Sequence changes in a minibinder against the dihydroorotate dehydrogenase electron transfer subunit of Ignicoccus

The target was the dihydroorotate dehydrogenase electron transfer subunit from Ignicoccus, or possibly one domain of it, and the binder was a minibinder of 67 residues.

Target sequence: MFNFKVKEVLRAKRLNKNTYHLYVRWDEKPPVGTFFMVWLPGFEAIPLSVSGWYRGAVRFTIQVRGPTTKALFWATKVGLMGPLGREAPPPLGKPTLVAGGIGIAPLLYMYEEWGGTLLYGGRSAKDLIPVEGAIISTDDGSKGKKGTVLDLLEEVGAKRDIYACGPPAMLKALGQMSREKDLRGYGSTETMVKCGMGICGACAISKRLLCKEPWIPLREI

Starting binder sequence: MKIRAEDFVDPDDVDEDDLEDYPVIYAELDDDYVDIDVDDLPPGRYAVSVQDDDGKPRVSGPVTVED

Folding the sequences together gives this model.
Amino acid sequence: MFNFKVKEVLRAKRLNKNTYHLYVRWDEKPPVGTFFMVWLPGFEAIPLSVSGWYRGAVRFTIQVRGPTTKALFWATKVGLMGPLGREAPPPLGKPTLVAGGIGIAPLLYMYEEWGGTLLYGGRSAKDLIPVEGAIISTDDGSKGKKGTVLDLLEEVGAKRDIYACGPPAMLKALGQMSREKDLRGYGSTETMVKCGMGICGACAISKRLLCKEPWIPLREI
Amino acid sequence: MKIRAEDFVDPDDVDEDDLEDYPVIYAELDDDYVDIDVDDLPPGRYAVSVQDDDGKPRVSGPVTVED
């Protein structure tokens, strides 16, 4: 067993039908852009991005997708291994944060730490979590602008570092945009991480191990 | 307040769709019951959660804390 520390769950807060915050005791502030392997006995360990940190608690923002994420809402203690990955490169000024779906999770931590402009997209209003100050798009137009978060990015006209997390298609489009428009930015995708230590290679993308470097230059996507 | 151990179920077997909407009391399972300290809790309805011997969550509720 690789270095899981048993930690108390301090709070679970439902955000919408399928998404919640989980607060777990952790004594040292995690670097921005890192993640943990989170283990509930009897379930598979899963990677969860740090979405915030508050007075000795790390926050995760979790979408229910299966038995493990459903059960974690009720956990009283979990195993944590981390922080894993590497701190996201800090922005030179106020960043533009581009979140698709649950990709909002690591960008919440960035937003709290760095500020900037937060663009947040989802399929429908019911799939979104409440985020004060976010500029919203929904595919069906039920909240904010009808369209994608990339449509919002076109309207805002980002000129500074872009940090993006969301579906692979969104990141691929941003990679193309970064190369075409010579935009500086970084992206992280929701991908499978098995070991979290760079050994198994299940997290490999574009010649990088995401468990080691979760934030990849957009031009390389 | 005491809640019988048999009243704790697998979260997947909960009939109540809105159990997750209540604040959660985290407790420890004893052989026969779970004892929760409600003296400092505001009046309201709560879910109660424990982990069984295998570490799996079990839940009960809602329970009512009164004035």

Every structure and every statement about binding in this text comes from computation; nothing was measured in the laboratory.

Trial 1 made the substitution Q51T in the starting design, which was by definition the best design so far. Q51 sits on the binder's fourth strand. Its side chain hydrogen-bonded to the backbone of the target's T76 and K77 and to the side chain of T76, against which it also rested. In terms of binding the target, Q51T presumably made the binder inferior to the best design so far, and Q51 was kept. The model did not settle on a reliable placement for the variant, so its contacts cannot be read. Threonine is shorter than glutamine and lacks the amide group, and may therefore be unable to replace this set of hydrogen bonds.

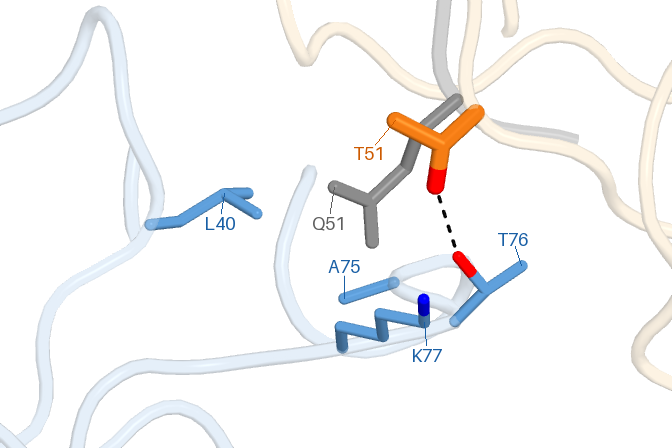
Close-up of Q51T with the target's L40, A75, T76 and K77; the old side chain is gray, the new one orange and the target's residues blue. In every panel, a dashed line is a polar contact in that particular model; some don't hold up in repeat predictions, and the text doesn't count them.

Trial 2 tested V50G, at the neighboring position on the same strand. V50 made only marginal contact with the target's T76. Should the binder carry V50G, its affinity for the target was predicted to hold steady, and the substitution was not carried forward. G50 remained at the same slight contact with T76. Since valine had contributed little to the interface, removing its side chain probably left little to lose.

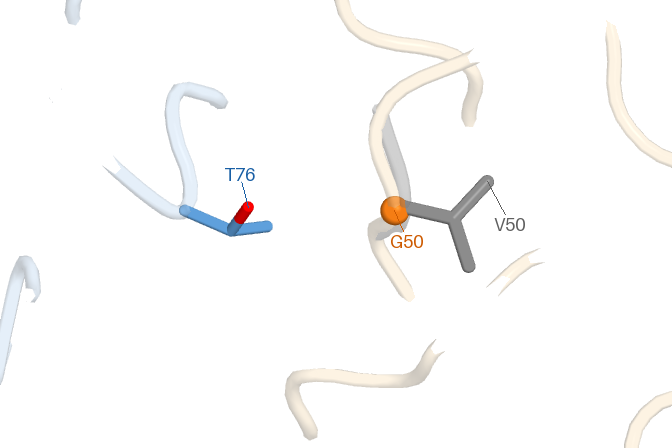
Close-up of V50G with the target's T76.

Trial 3 turned to a binder loop and made the substitution E20D. E20 formed a salt bridge with the target's R14, which lies on a strand, and also lay against R14 and the helix residues F73 and W74. With E20D made, binding to the target was likely to be poorer, so E20 stayed. No dependable pose was obtained for the variant. Aspartate carries the same negative charge on a shorter side chain, so reach, rather than charge, may have been the difficulty.

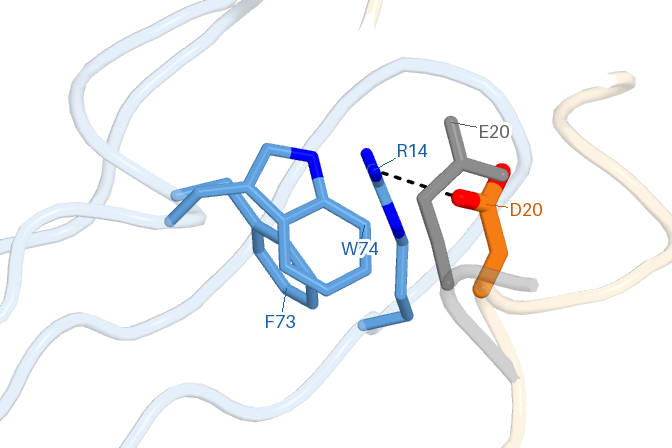
Close-up of E20D with the target's R14, F73 and W74.

Trial 4 returned to the fourth strand with Q51F, exchanging the side chain that hydrogen-bonded to T76 and K77 for an aromatic one. With Q51F in place, binding to the target was predicted to be weaker than for the best design so far, and Q51 was again retained. The variant's position against the target was too uncertain to interpret. Phenylalanine has no polar group in its side chain, so it could not have made the hydrogen bonds that glutamine made, which is the likeliest reason for the result.

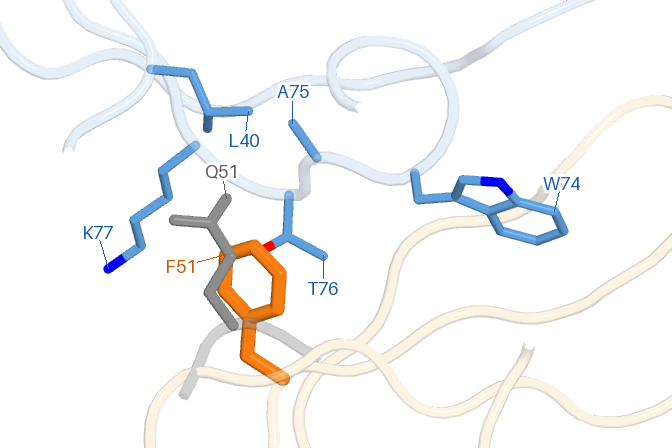
Close-up of Q51F with the target's L40, W74, A75, T76 and K77.

Trial 5 made the substitution P57W on the fifth strand. P57 rested against three nonpolar residues of the target: L40 in a loop, and A71 and W74 in a helix. In terms of binding the target, P57W presumably made the binder inferior to the best design so far, and P57 was kept. The model again gave no trustworthy arrangement of the variant. Tryptophan is nonpolar enough for such surroundings but far larger than proline, so a lack of room is a plausible explanation, though not one that the contacts can confirm.

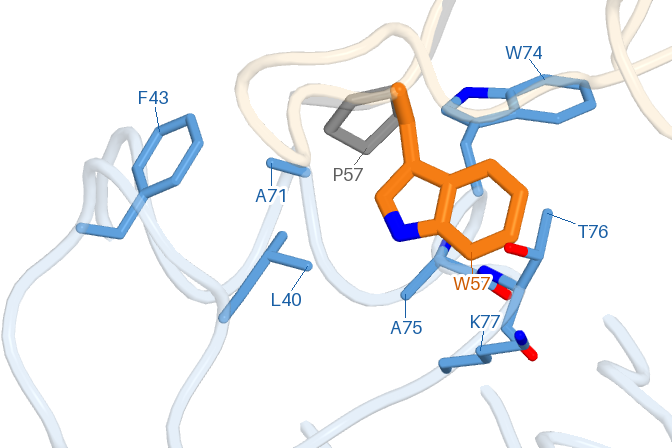
Close-up of P57W, laid onto the earlier design's pose, with the target's L40, F43, A71, W74, A75, T76 and K77.

Trial 6 made the substitution E20S, at the loop position where glutamate bridged to R14 and lay against F73 and W74. Should the binder carry E20S, its affinity for the target was predicted to rise, and the variant became the best design so far. S20 kept its contacts with F73 and W74 and exchanged the salt bridge for a hydrogen bond to R14. Nearby, the binder's E16 now lay against K70 and hydrogen-bonded to W74. A small polar side chain may suit this spot because it can still engage R14 while taking up less space.

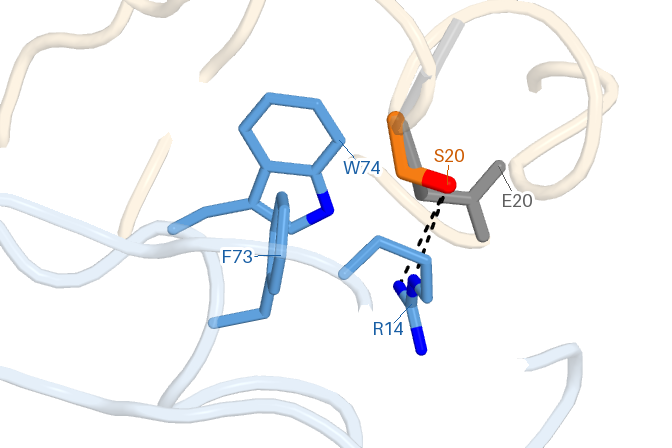
Close-up of E20S with the target's R14, F73 and W74.

Trial 7 made two substitutions together in the same loop region, D12L and E16F. D12 formed a salt bridge with K70 on the target's helix. E16 also formed a salt bridge with K70, lay against K70 and W74, and hydrogen-bonded to W74. With D12L and E16F made, binding to the target was likely to be better, and both were carried forward. L12 now rested on F43, P67 and K70, and its backbone hydrogen-bonded to K70. F16 met Y20, V64, K70 and F73. Elsewhere, V14 gained a backbone hydrogen bond to K70, D17 gained one to R14, and D21 came to rest against R14. The two acids had given way to nonpolar side chains facing several nonpolar target residues, which probably helped, but this trial cannot divide the credit between them.

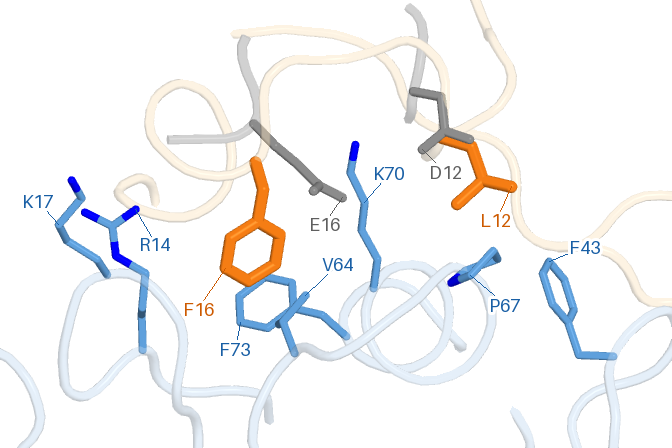
Close-up of E16F and D12L with the target's R14, K17, F43, V64, P67, K70 and F73.

Trial 8 made the substitution S20E, restoring the starting residue at position 20 in the new surroundings. S20 hydrogen-bonded to R14 and lay against F73 and W74. With S20E in place, binding to the target was predicted to be far weaker than for the best design so far, and S20 was kept. No reliable placement emerged. A negative charge should in principle suit R14, so charge alone does not account for so large a drop, and the contacts offer no explanation.

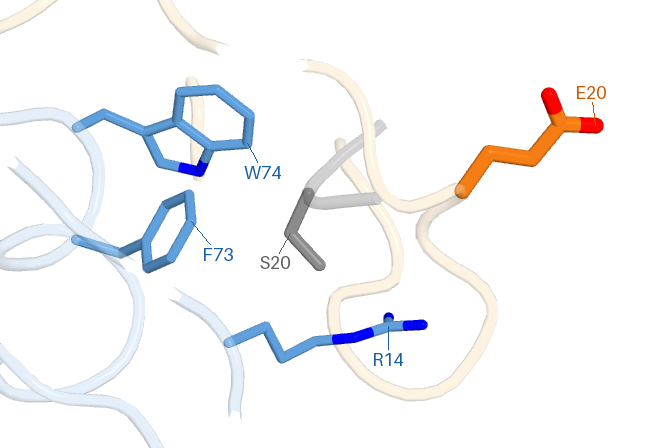
Close-up of S20E, laid onto the earlier design's pose, with the target's R14, F73 and W74.

Trial 9 made the substitution F16Y. F16 was in contact with the target's Y20, V64, K70 and F73. In terms of binding the target, F16Y presumably made the binder inferior to the best design so far, so F16 remained. Y16 still touched V64 and F73 but lost Y20 and K70. Tyrosine keeps the aromatic ring and adds a polar hydroxyl, which may be less welcome among these largely nonpolar neighbors.

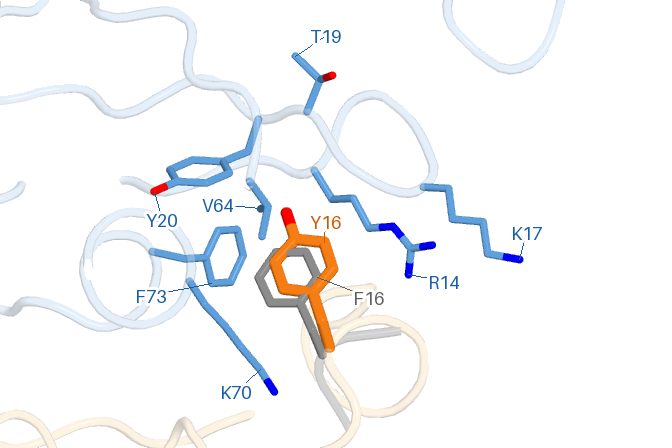
Close-up of F16Y with the target's R14, K17, T19, Y20, V64, K70 and F73.

Trial 10 moved to the fifth strand with K56R. K56 came only marginally close to the target's loop residues P41 and G42. Should the binder carry K56R, its affinity for the target was predicted to rise, and R56 was carried forward. R56 rested against G42. Arginine preserves the positive charge and is somewhat larger than lysine, which may explain the firmer contact, although one such contact is thin support for the predicted gain.

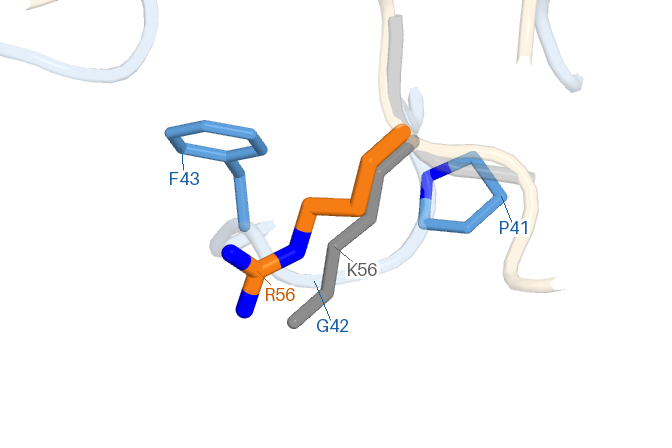
Close-up of K56R with the target's P41, G42 and F43.

Trial 11 made the substitution L12D, reversing one of the two changes of trial 7 by itself. L12 rested on F43, P67 and K70, with a backbone hydrogen bond to K70. With L12D made, binding to the target was likely to be poorer, and L12 was retained. D12 regained the salt bridge with K70 but no longer covered F43 or P67. The backbone hydrogen bond from V14 to K70 also disappeared, as did the contacts of F16 with Y20 and of D21 with R14. A charged side chain is a poor partner for nonpolar F43 and P67, and here the salt bridge seemingly did not compensate.

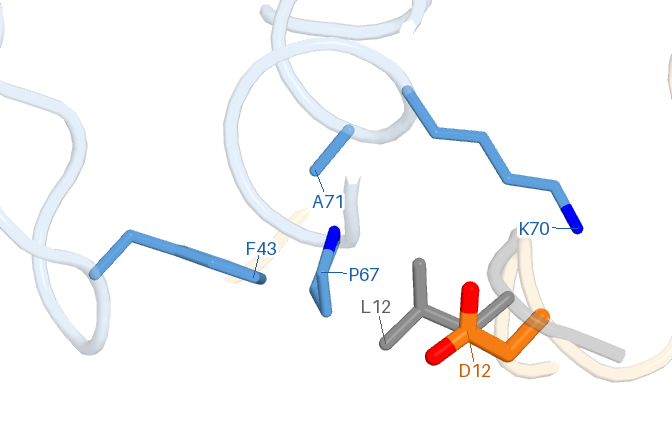
Close-up of L12D with the target's F43, P67, K70 and A71.

Trial 12 made the substitution S20F, placing a large aromatic residue where S20 hydrogen-bonded to R14 and lay against F73 and W74. With S20F in place, binding to the target was predicted to be weaker than for the best design so far, and S20 was kept. F20 did lie against K70, F73 and W74, but F16 lost Y20, K70 and F73, gaining only a contact with N18 and a backbone hydrogen bond to R14. The bulk of the new ring probably disturbed the placement of F16.

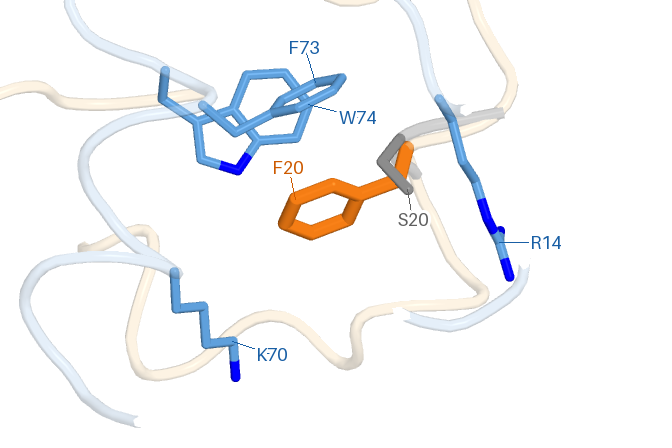
Close-up of S20F with the target's R14, K70, F73 and W74.

Trial 13 made the substitution F16I, again at the residue in contact with Y20, V64, K70 and F73. In terms of binding the target, F16I presumably made the binder inferior to the best design so far, and F16 was retained. I16 held no lasting contact with the target. Isoleucine is nonpolar but smaller than phenylalanine and without a ring, so it may not fill the same space.

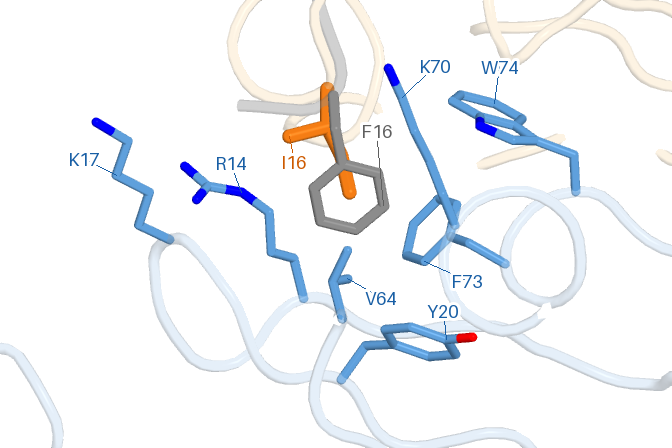
Close-up of F16I with the target's R14, K17, Y20, V64, K70, F73 and W74.

Trial 14 made the substitution V14L, in the loop between L12 and F16. V14 met the target only through a backbone hydrogen bond to K70. Should the binder carry V14L, its affinity for the target was predicted to rise, and L14 was carried forward. The backbone hydrogen bond remained. Around it, F16 gained N18 and lost K70, S20 came to rest against R14, and D17 lost a salt bridge with R14 and a contact with K17. With gains and losses mixed in this way, the contacts do not explain the improvement.

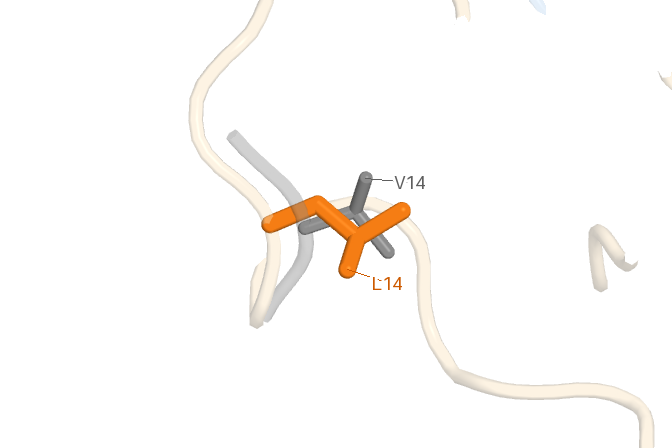
Close-up of V14L, where no target residue is close enough to be drawn.

Trial 15 made the substitution D21E. D21, in the same loop, formed a salt bridge with R14. With D21E made, binding to the target was likely to be comparable, and D21 was kept. E21 had only a fleeting contact with R14, while the binder's V24 gained one with F73. The charge was unchanged but the side chain was longer; the new contact may have offset the lost salt bridge.

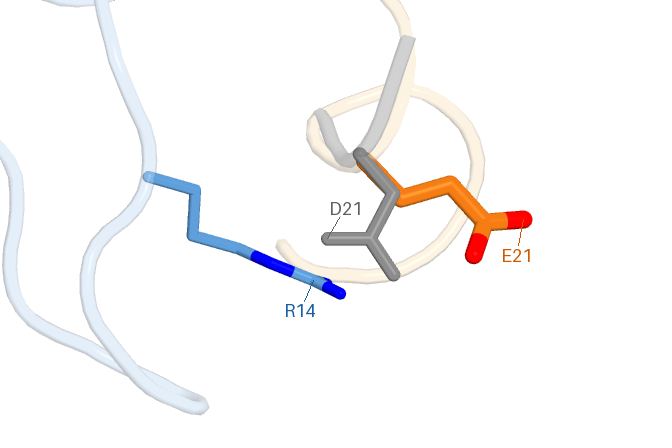
Close-up of D21E with the target's R14.

Trial 16 combined S49A, on the fourth strand, with D53A, in a loop. The side chain of S49 hydrogen-bonded to the backbone of W74, whereas D53 had no lasting contact with the target. With S49A and D53A in place, binding to the target was predicted to be about the same as for the best design so far, and neither was carried forward. A49 could no longer form that hydrogen bond but rested against W74, while V24 lost its own contact there. Alanine's small nonpolar side chain may partly have made up for the loss, though the paired test cannot separate the two effects.

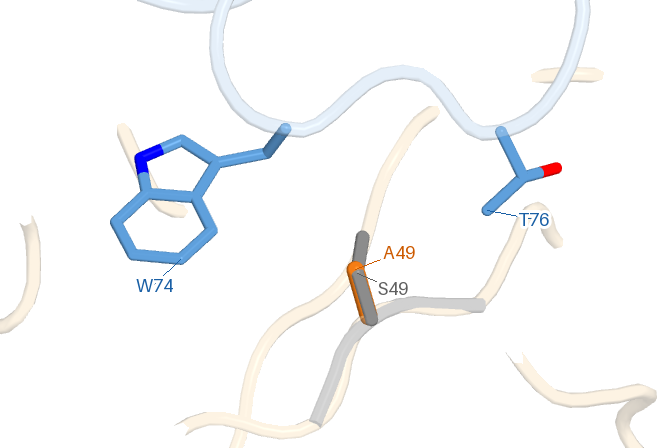
Close-up of S49A with the target's W74 and T76.

Trial 17 made the substitution P43A, at a loop residue without lasting contact with the target. In terms of binding the target, P43A presumably left the binder on par with the best design so far, and P43 was kept. A43 made no lasting contact either, which fits the absence of any clear change.

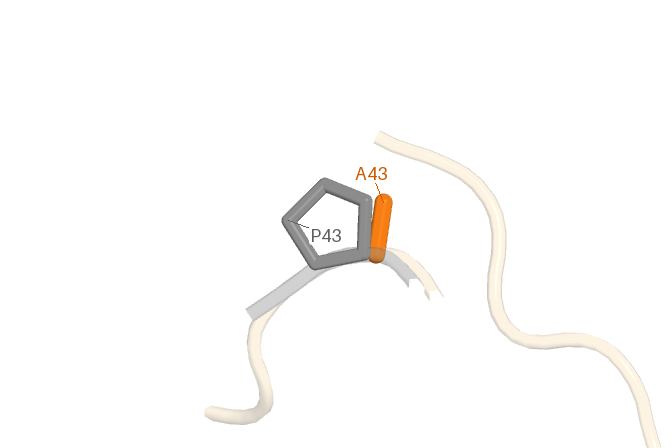
Close-up of P43A, where no target residue is close enough to be drawn.

The overall best was therefore the design from trial 14, which differed from the starting design by D12L, V14L, E16F, E20S and K56R. It was predicted to bind far better than the starting design, and its modelled interface was a confident one.

Final binder sequence: MKIRAEDFVDPLDLDFDDLSDYPVIYAELDDDYVDIDVDDLPPGRYAVSVQDDDGRPRVSGPVTVED

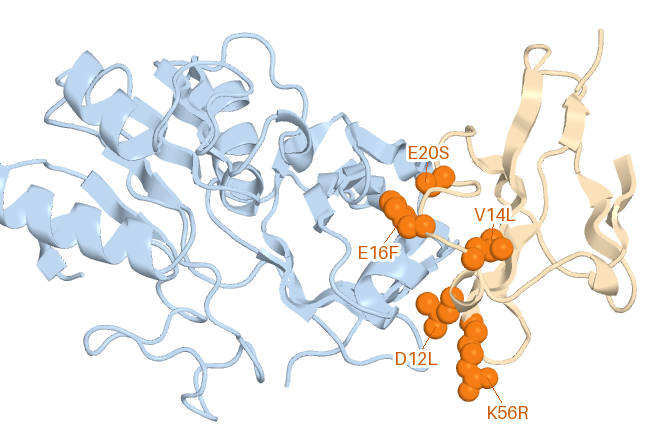
The whole final complex, with the target in pale blue, the binder in pale orange and the side chains that differ from the start as orange spheres.

For this target, the predictions favored a binder that presents nonpolar side chains to the region around F43, V64, P67 and F73 and keeps precise polar contacts at its edges. Position 12 favored leucine over aspartate, even though aspartate could pair with K70. Position 16 favored phenylalanine over tyrosine and isoleucine; its advantage over the original glutamate was never tested separately from D12L. Position 20 favored small, polar serine over glutamate and phenylalanine, and aspartate had already fared worse than glutamate there. Leucine at 14 and arginine at 56 were also favored, for reasons the contacts leave largely open.

On the strands, Q51 appeared to matter for its hydrogen bonds to T76 and K77, since neither threonine nor phenylalanine could replace it, and P57 was favored over tryptophan beside L40, A71 and W74. In the final model, P11, L19, V24, A47 and V59 also rested on W74, and Y26 hydrogen-bonded to the backbone of A12, but none of these six was varied. Positions 21, 43 and 50 tolerated the single changes tried, as did 49 and 53 when changed together. The predictions therefore advise against an acid at position 12, bulk at positions 20 and 57, and the loss of the glutamine at position 51.